Minibinder variants against a GrpB family protein

The target was a GrpB family protein from Amycolatopsis taiwanensis.

Target sequence: MPFPDELASGLRVSAYDPGWPREFGIIAARLGKALGLLARGIDHIGSTSVPDLPAKDCVDVQVRVGELDDAPLVAAFDAIGFRLRPEPWNHTETSDGRSWSKRVFAPPAGERAANVHVRLAGSATARRNLLFRDFLRADARARTAWGQFKQRLARTATDLYDYGQIKQPATEVLMIAAEDWAQRTGWTDPSR

Starting binder sequence: DDEIVQMFLSYFDAVSNFSQSTNPKGQRMMKLYLKIRNGDYDDEEFEEFQDLMSELAFFFNFDY

Here is the predicted structure of the unmutated complex.
Amino acid sequence: MPFPDELASGLRVSAYDPGWPREFGIIAARLGKALGLLARGIDHIGSTSVPDLPAKDCVDVQVRVGELDDAPLVAAFDAIGFRLRPEPWNHTETSDGRSWSKRVFAPPAGERAANVHVRLAGSATARRNLLFRDFLRADARARTAWGQFKQRLARTATDLYDYGQIKQPATEVLMIAAEDWAQRTGWTDPSR
Amino acid sequence: DDEIVQMFLSYFDAVSNFSQSTNPKGQRMMKLYLKIRNGDYDDEEFEEFQDLMSELAFFFNFDY
């Protein structure tokens, strides 16, 4: 659930912004300092992590941890003004019919739009997000098709519900291709 | 006293254009929104609205 300061107008899939990697870097540096050894890694994920891919103007960050222990995680994020998204649906996610724990943090009020997803290192969902990124970084045809699909969908969907309902199964089709690519190329899972 | 309810109503107001929706879940959300805004709802209807809003919020928080 977005906080009031995060509310944006409409469905918007913007052209790739070459500033997104720099904005990720700023966020990652702050997180690295605040989390210290709690973080095994801090990844740029989602469509903003893929050069030349149109995306919603919101930087997705993945923090990989050895354990999801709320007390030290929340304390570290609070120290730099990041806000835990409190809803129960932000504390779990499903991949391949299995449930995985996660936490999601919002940036401080008025700062650059971002989502910080905290996941167990080596989990299926941490892996999936890195596979999405690495596949689309490597395959220009898949990247172009996915960007065109999202832009057309954003212009034609009647609301965010319709947009999400259509994009979800399309993402599964994309990930079938990504898994095939990983197997064919010997992609090394970096999520640990 | 209804801070949670007002938060959901404000979020829906800001992000939706469901008056033009052809999606049944979008239409159901609009119907529930109007009932809740007018104070004409029960706990089951508010829980249903929260569930539909949680599905919508998932699409905001997850960009592929």

All structures here were predicted, and the binding outcomes were computed from those models rather than measured.

1. Against the target, the F62D/Y64Q variant was predicted to perform better than the starting design. The start had not docked with any confidence, whereas this variant did. In the binder's C-terminal loop, D62 formed a salt bridge with target K167. Q64 rested against target F132 and made backbone hydrogen bonds to target S47, W146 and K150. A polar tail probably suited this lysine-bearing site better than the aromatic one had, although the two mutations could not be credited separately. The variant became the parent sequence, the best design so far and the basis for further mutations.

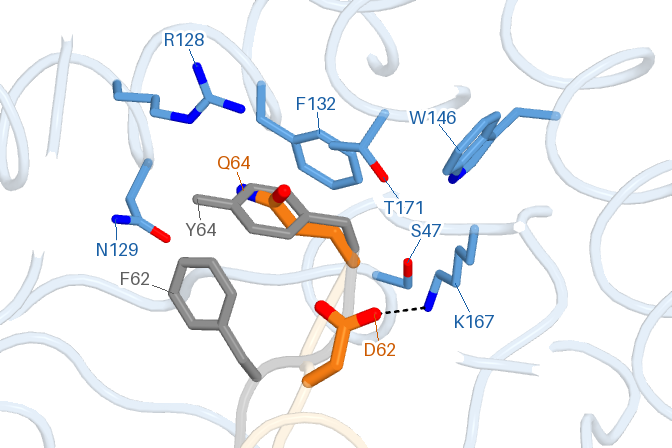
Binder mutations Y64Q and F62D near target S47, F132, W146 and K167, with old side chains in gray, new ones in orange and target residues in blue. The close-ups each come from a single predicted structure, whose polar contacts are dashed; only those that persist from model to model count as bonds in the text.

2. With F59E/F60L, the binder was expected to bind the target far less avidly than the parent sequence. Both positions lay in helix 4, where F59 had covered target L160, Y161, G164 and Q165. F60 had touched target P2 and L160 and made a backbone hydrogen bond to target K56. The variant had no reliable docking. Placing a carboxylate against a largely nonpolar patch was a plausible cause, but the share due to F60L was unknown. The parent sequence was kept.

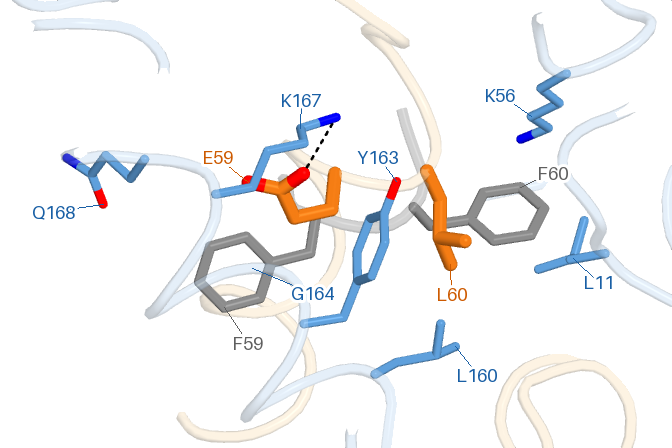
Binder mutations F59E and F60L near target K56, L160, Y163 and G164.

3. With F8I/F60L, the modelled complex seemed more loosely bound than that of the parent sequence. F8, in helix 1, had lain against target M1 and W89, and F60 against target P2 and L160. Both mutations exchanged an aromatic ring for a smaller aliphatic group, which may have left these surfaces poorly covered. No dependable arrangement emerged to check this against, and the variant was dropped.

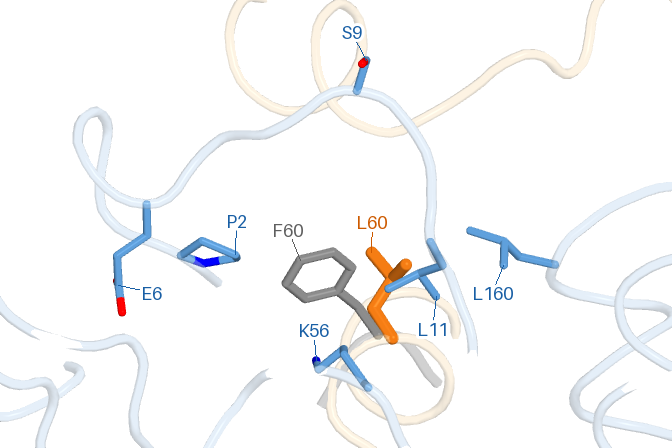
Binder mutation F60L near target P2, K56 and L160.

4. For variant Y11F/F60I, predicted target affinity was far lower than for the parent sequence. Y11, in helix 1, had contacted target M1, P2 and L7, and the mutation removed only its hydroxyl. F60I put a β-branched residue, generally less comfortable in a helix, at the position facing target P2 and L160. The model could no longer place the binder with confidence, so the old contacts could not reveal which mutation was responsible. Neither was kept.

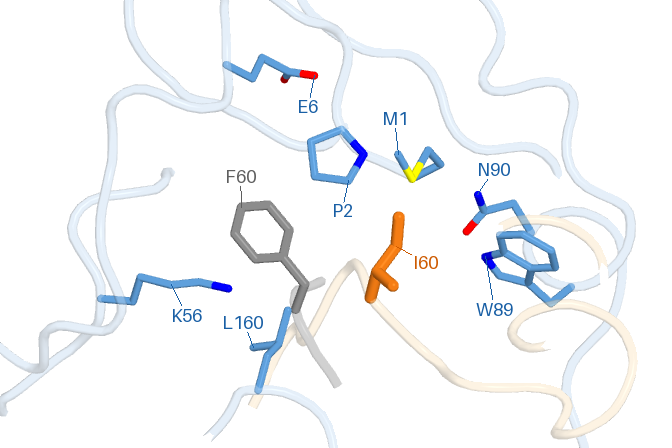
Binder mutation F60I near target M1, P2, K56 and L160.

5. Once A14S, F18Y and E55F were introduced, the design became a weaker predicted binder than the parent sequence. A14 in helix 1 had touched target L7, F18 in helix 2 had leaned on target D159 and Y161, and E55 in helix 4 had also met target Y161. Docking was again uncertain. An added hydroxyl and a new ring might have crowded the space around that tyrosine, but this remained conjecture, and the parent sequence stood.

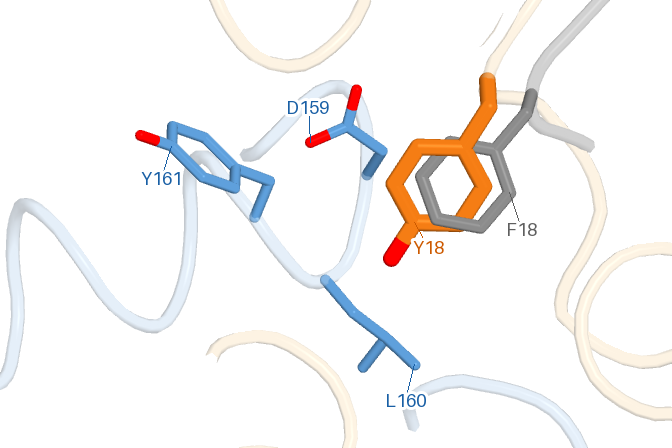
Binder mutation F18Y near target D159, L160 and Y161.

6. Against the target, the V15H/F58Q/F60L variant was predicted to outperform the parent sequence. Loop residue V15 had made no consistent contact, whereas H15 reached target L7 and hydrogen-bonded to the backbone of target S9. F58 had only grazed target Q168, and Q58 had no regular partner, so little interface was given up there. L60 preserved the contacts of F60 with target P2, K56 and L160 and added target M1. Elsewhere, binder M7 met target F3, binder M53 met target W89, and binder N61 hydrogen-bonded to target N90. Leucine was thus acceptable at position 60 in this combination, suggesting that the losses in variants 2 and 3 depended on the accompanying mutations. All three changes entered the parent sequence.

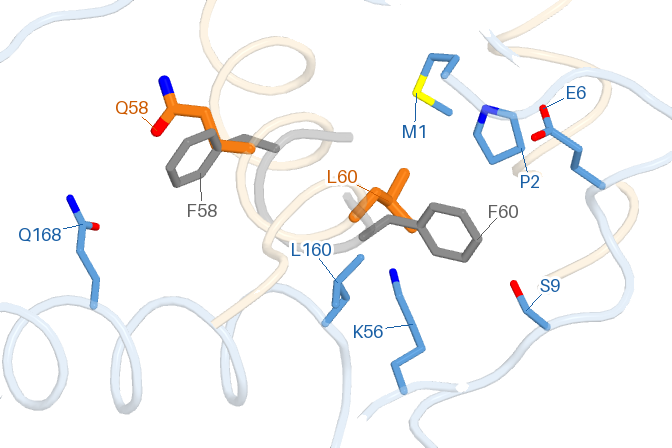
Binder mutations F60L and F58Q near target M1, P2, K56, L160 and Q168.

7. With M29W/F59Q, the binder was expected to bind much less avidly than the parent sequence. M29, in helix 3, had touched target Y161, and F59 had spanned target L160, Y161, G164 and Q165. The variant lacked a trustworthy docked structure. Glutamine carries no charge, so together with variant 2 this suggested that losing the phenyl ring mattered in itself, though the bulky W29 could also have interfered. Both mutations were discarded.

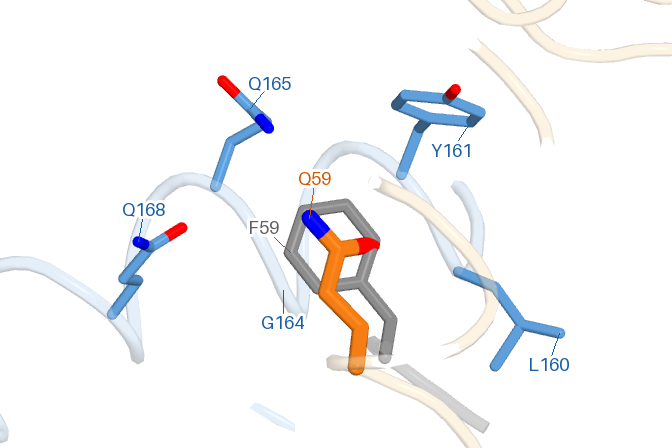
Binder mutation F59Q near target L160, Y161, G164 and Q165.

8. With L34P/D63N, the predicted complex seemed more tightly bound than that of the parent sequence. Position 34, in helix 3, had no lasting target contact before or after. In the binder's tail, D63 had sat close to the like charge of target D60. N63 retained the contacts with target G46 and D60 and the backbone pairing with target S47, and it added hydrogen bonds to target D60 and H117. Replacing a repelled carboxylate with a similarly sized amide was the likeliest explanation, although it was not tested alone. Binder N23 also gained contact with target Y161 as binder M29 lost it. Both mutations were carried forward.

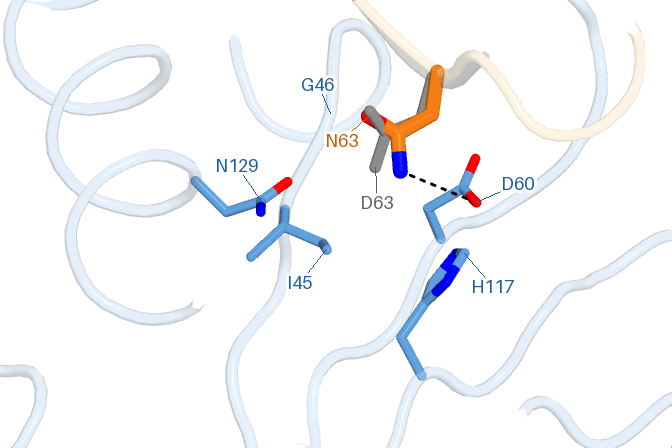
Binder mutation D63N near target G46, D60 and H117.

9. For variant G26A/A57G, computed target affinity was higher than for the parent sequence. Position 26, in helix 3, only brushed target D159 and Y161 as either glycine or alanine. In helix 4, A57 had rested on target W89, while G57 made only marginal contact with target M1 and W89. These local contacts did not explain the gain. A small repositioning may have helped, since binder N17 and S21 gained hydrogen bonds to the backbone and side chain of target T158, respectively, while binder T22 lost its backbone bond to that residue. This variant became the parent sequence.

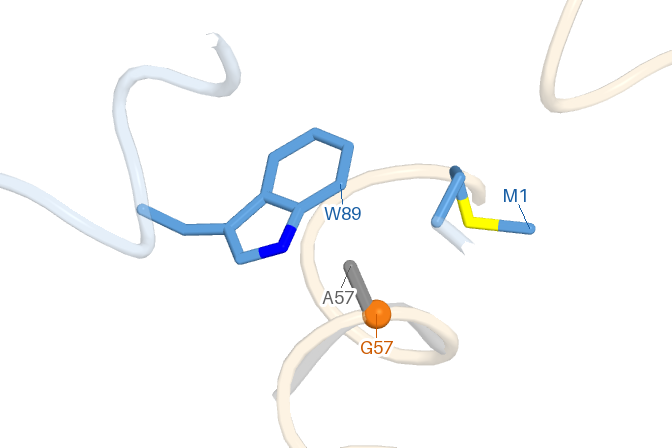
Binder mutation A57G near target M1 and W89.

10. Once A14I and S54Q were introduced, the design became a weaker predicted binder than the parent sequence. I14 made fuller contact with target L7 than A14 had, and Q54, in helix 4, lay against target W89 as S54 had. However, binder N17 lost its hydrogen bond to the backbone of target T158. The larger side chains may have nudged the binder out of its earlier fit, and they were not retained.

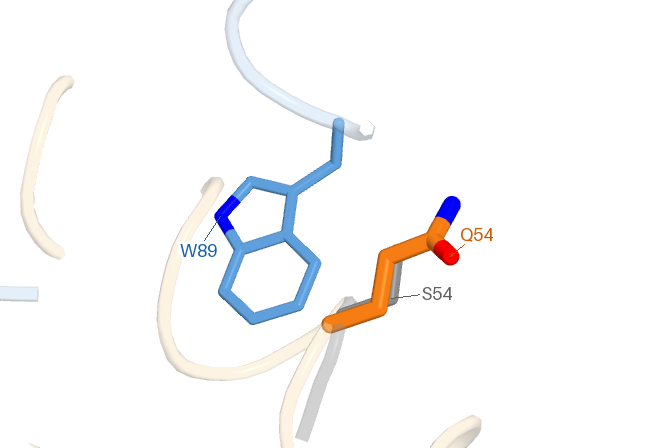
Binder mutation S54Q beside target W89.

11. Against the target, the S16P/F59E variant was predicted to perform far worse than the parent sequence. Position 16, in helix 2, stayed clear of the target in both forms. E59 still touched target L160 and G164 and reached target Y163, but it lacked the contacts of F59 with target Y161 and Q165. Binder S21 also came away from target D159. Glutamate appeared to be a poor substitute for the ring, although proline could have disturbed helix 2 as well. The parent sequence was unchanged.

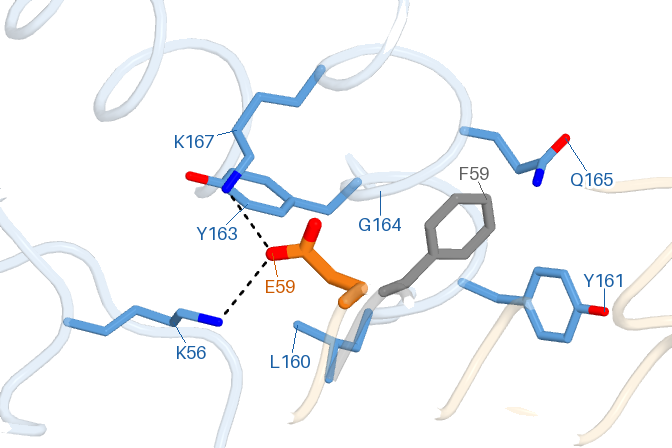
Binder mutation F59E near target L160, Y161, Y163, G164 and Q165.

12. With D1G/F59E, the binder was expected to bind far less avidly than the parent sequence. The binder's first residue had no stable target contact as either aspartate or glycine. E59 again gave up target Y161 and Q165 and lay against target L160, Y163 and G164. The same large loss had now appeared alongside different partner mutations away from the interface, which pointed strongly to F59E as the cause. The variant was set aside.

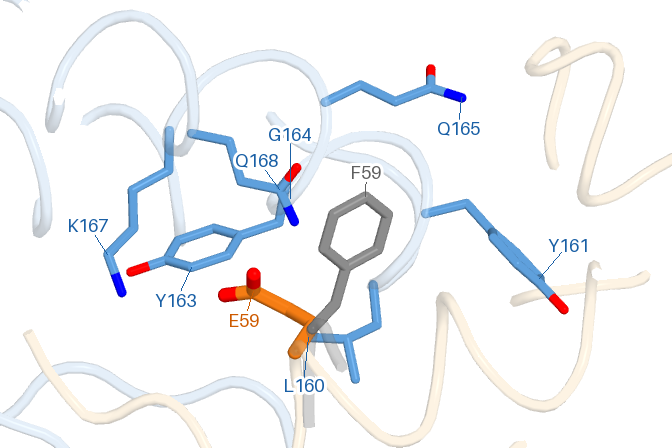
Binder mutation F59E with target L160, Y161, Y163, G164 and Q168 around it.

13. With M7W/S54L/L56G, the modelled complex seemed much more loosely bound than that of the parent sequence. In helix 1, M7 had contacted target M1 and F3, whereas W7 met target M1, P2 and P4 and hydrogen-bonded to the P2 backbone. L54 stayed against target W89. Binder L56 had nestled against target L160 and Y161, which G56 scarcely reached. Binder Q64 gained a hydrogen bond to target N129, but binder I4 lost target P86, E87 and W89. Glycine probably both hollowed out the hydrophobic interface and loosened helix 4, and the larger residues may have displaced I4. None of the mutations was kept.

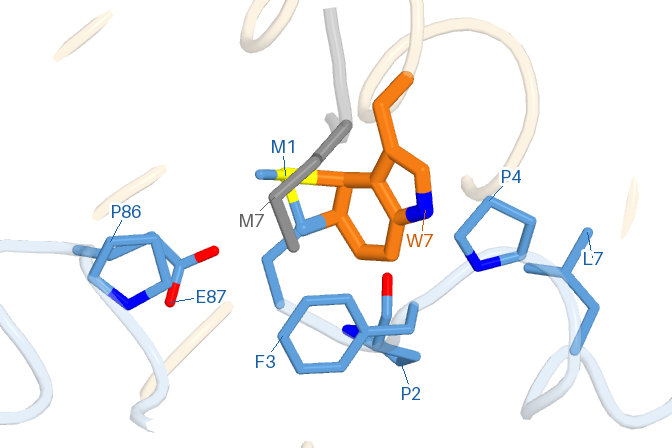
Binder mutation M7W near target M1, P2, F3, P4 and P86.

14. For variant N61P/Q64F, predicted target affinity was far below that of the parent sequence. At the end of helix 4, P61 gave up the hydrogen bond of N61 to target N90, instead touching target L160 and Y163 and making a backbone hydrogen bond to target K56. F64 lay against target N129, F132 and T171. Its backbone still bonded to target S47 and K150, but exchanged target W146 for K167. Binder M7, Y11 and A14 gained nonpolar contacts, while binder S21 lost target T158 and D159 and binder N23 lost target D162. The added hydrophobic contact apparently could not offset the disrupted polar interactions, and the parent sequence was retained.

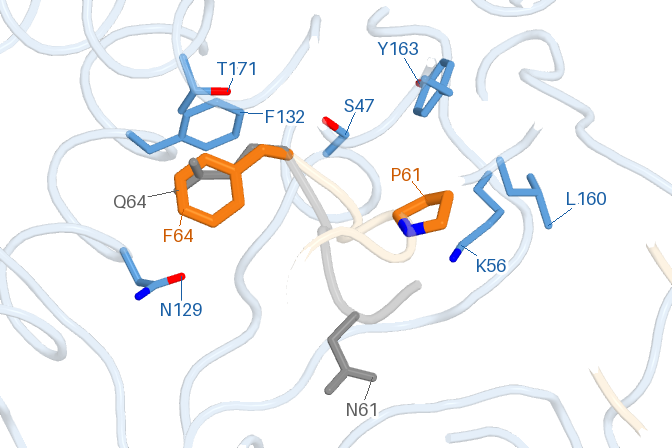
Binder mutations Q64F and N61P near target S47, K56, F132, L160 and Y163.

15. Once L56I and D62Y were introduced, the design became a weaker predicted binder than the parent sequence. Binder I56 kept target Y161 but lost target L160. Y62 could not form the salt bridge to target K167 and instead lay against target S9, C58 and A113, with a backbone hydrogen bond to target N115. The binder shifted as a whole. Its H15 gained contact with target L7 and its E55 bonded to target Y161, but its I4 left target W89 and its S21 lost hydrogen bonds to target T158 and D159. The salt bridge may have helped hold the original orientation. The variant was not pursued.

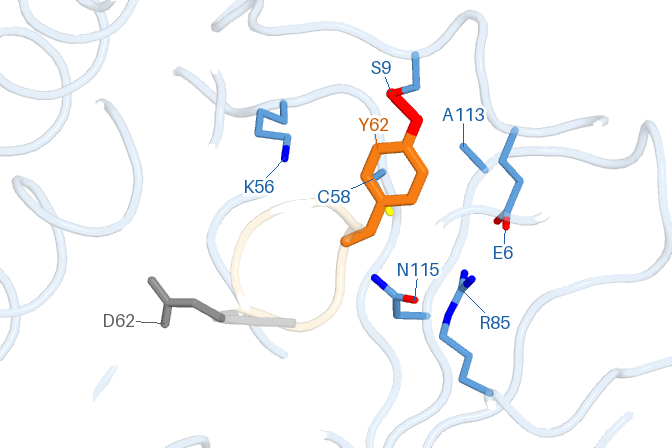
Binder mutation D62Y near target S9, C58, A113 and N115, with the old binder laid onto the new pose.

16. Against the target, the M7W/Y11A/S54L variant was predicted to fare far worse than the parent sequence. W7 touched target P86 in place of M1 and F3. A11 kept target M1 but could not reach target P2 and L7 as Y11 had, and L54 contacted target P88 and W89. Binder F8, A14 and N23 picked up contacts with target W89, L7 and D162, respectively. As in variant 13, which shared M7W and S54L, binder I4 lost target P86, E87 and W89. One or both of those mutations probably crowded it out, while Y11A thinned the coverage of the target's N-terminus. The parent sequence stood.

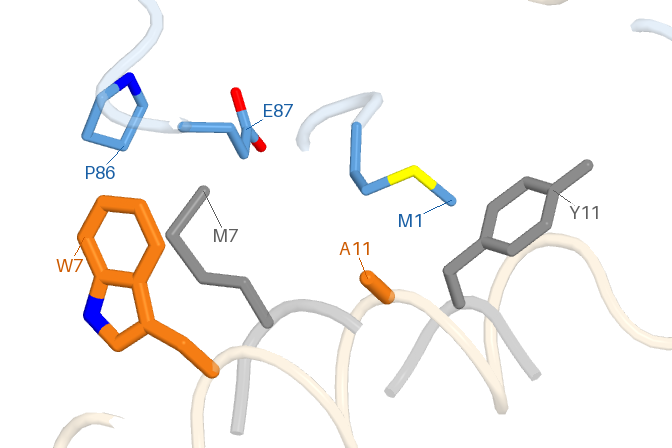
Binder mutations M7W and Y11A near target M1, P86 and E87, with the old binder laid onto the new pose.

17. With A14T/L60H, the binder was expected to bind much less avidly than the parent sequence. T14 made firmer contact with target L7 than A14 had. H60 kept target M1 and P2 but lost target L160 and the backbone hydrogen bond to target K56. Binder M7 and E55 gained interactions with target P86 and Y161, respectively, while binder Y11 lost target L7, binder F18 lost target Y161, and binder S21 lost its bond to target T158. The polar imidazole probably bridged this nonpolar gap less well than leucine, though A14T may have contributed. Neither mutation was adopted.

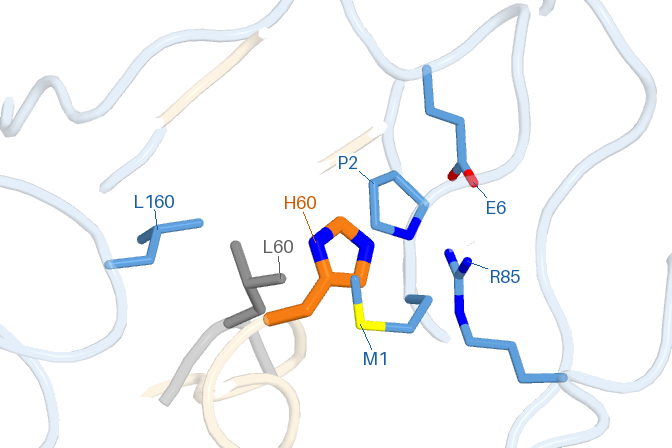
Binder mutation L60H near target M1, P2 and L160.

The best design overall was variant 9, which carried V15H, G26A, L34P, A57G, F58Q, F60L, F62D, D63N and Y64Q. It had a confidently modelled interface and was predicted to bind far better than the start.

Final binder sequence: DDEIVQMFLSYFDAHSNFSQSTNPKAQRMMKLYPKIRNGDYDDEEFEEFQDLMSELGQFLNDNQ

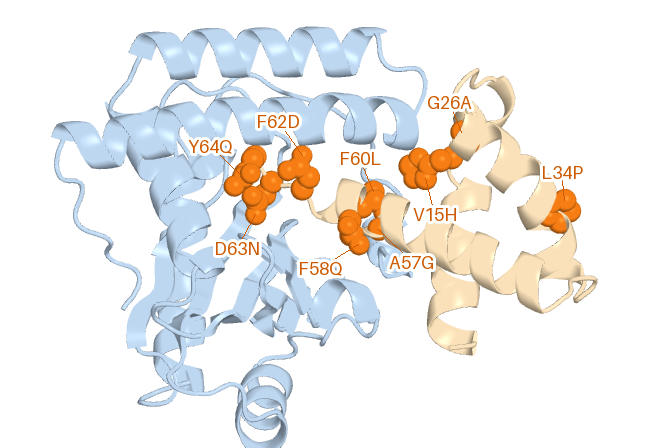
The whole final complex, with the target in pale blue, the binder in pale orange and the side chains that differ from the start as orange spheres.

Taken together, the predictions favored a hydrophobic face on binder helix 4 against target L160 and Y161. The evidence was strongest for F59, since every variant that made it polar fared far worse. Binder L56 and F18 supported this patch, and L60 linked it to target M1 and P2. On helix 1, the favored design used M7, F8 and Y11 to cover the target's N-terminal segment and I4 to reach target P86, E87 and W89.

Around this core, the models favored polar side chains matched to their neighbors. The binder's tail did best with an acid at position 62 for target K167, a neutral amide at 63 beside target D60, and glutamine at 64, with its backbone bonded to target S47, W146 and K150. Binder N61 bonded to target N90, and binder N17 and S21 held the target's T158–D159 loop, where bonds were lost in several variants predicted to be weaker.

The predictions argued against polar residues at binder position 59, an acid at 63 and aromatics at 62 or 64. They also disfavored variants that shrank binder Y11 or L56, put proline at 61 or histidine at 60, or enlarged positions 7, 14 or 54. Because mutations always came in groups, these preferences were inferred from combinations. Extra contact at a mutated site often came with a predicted loss overall when established interactions elsewhere gave way.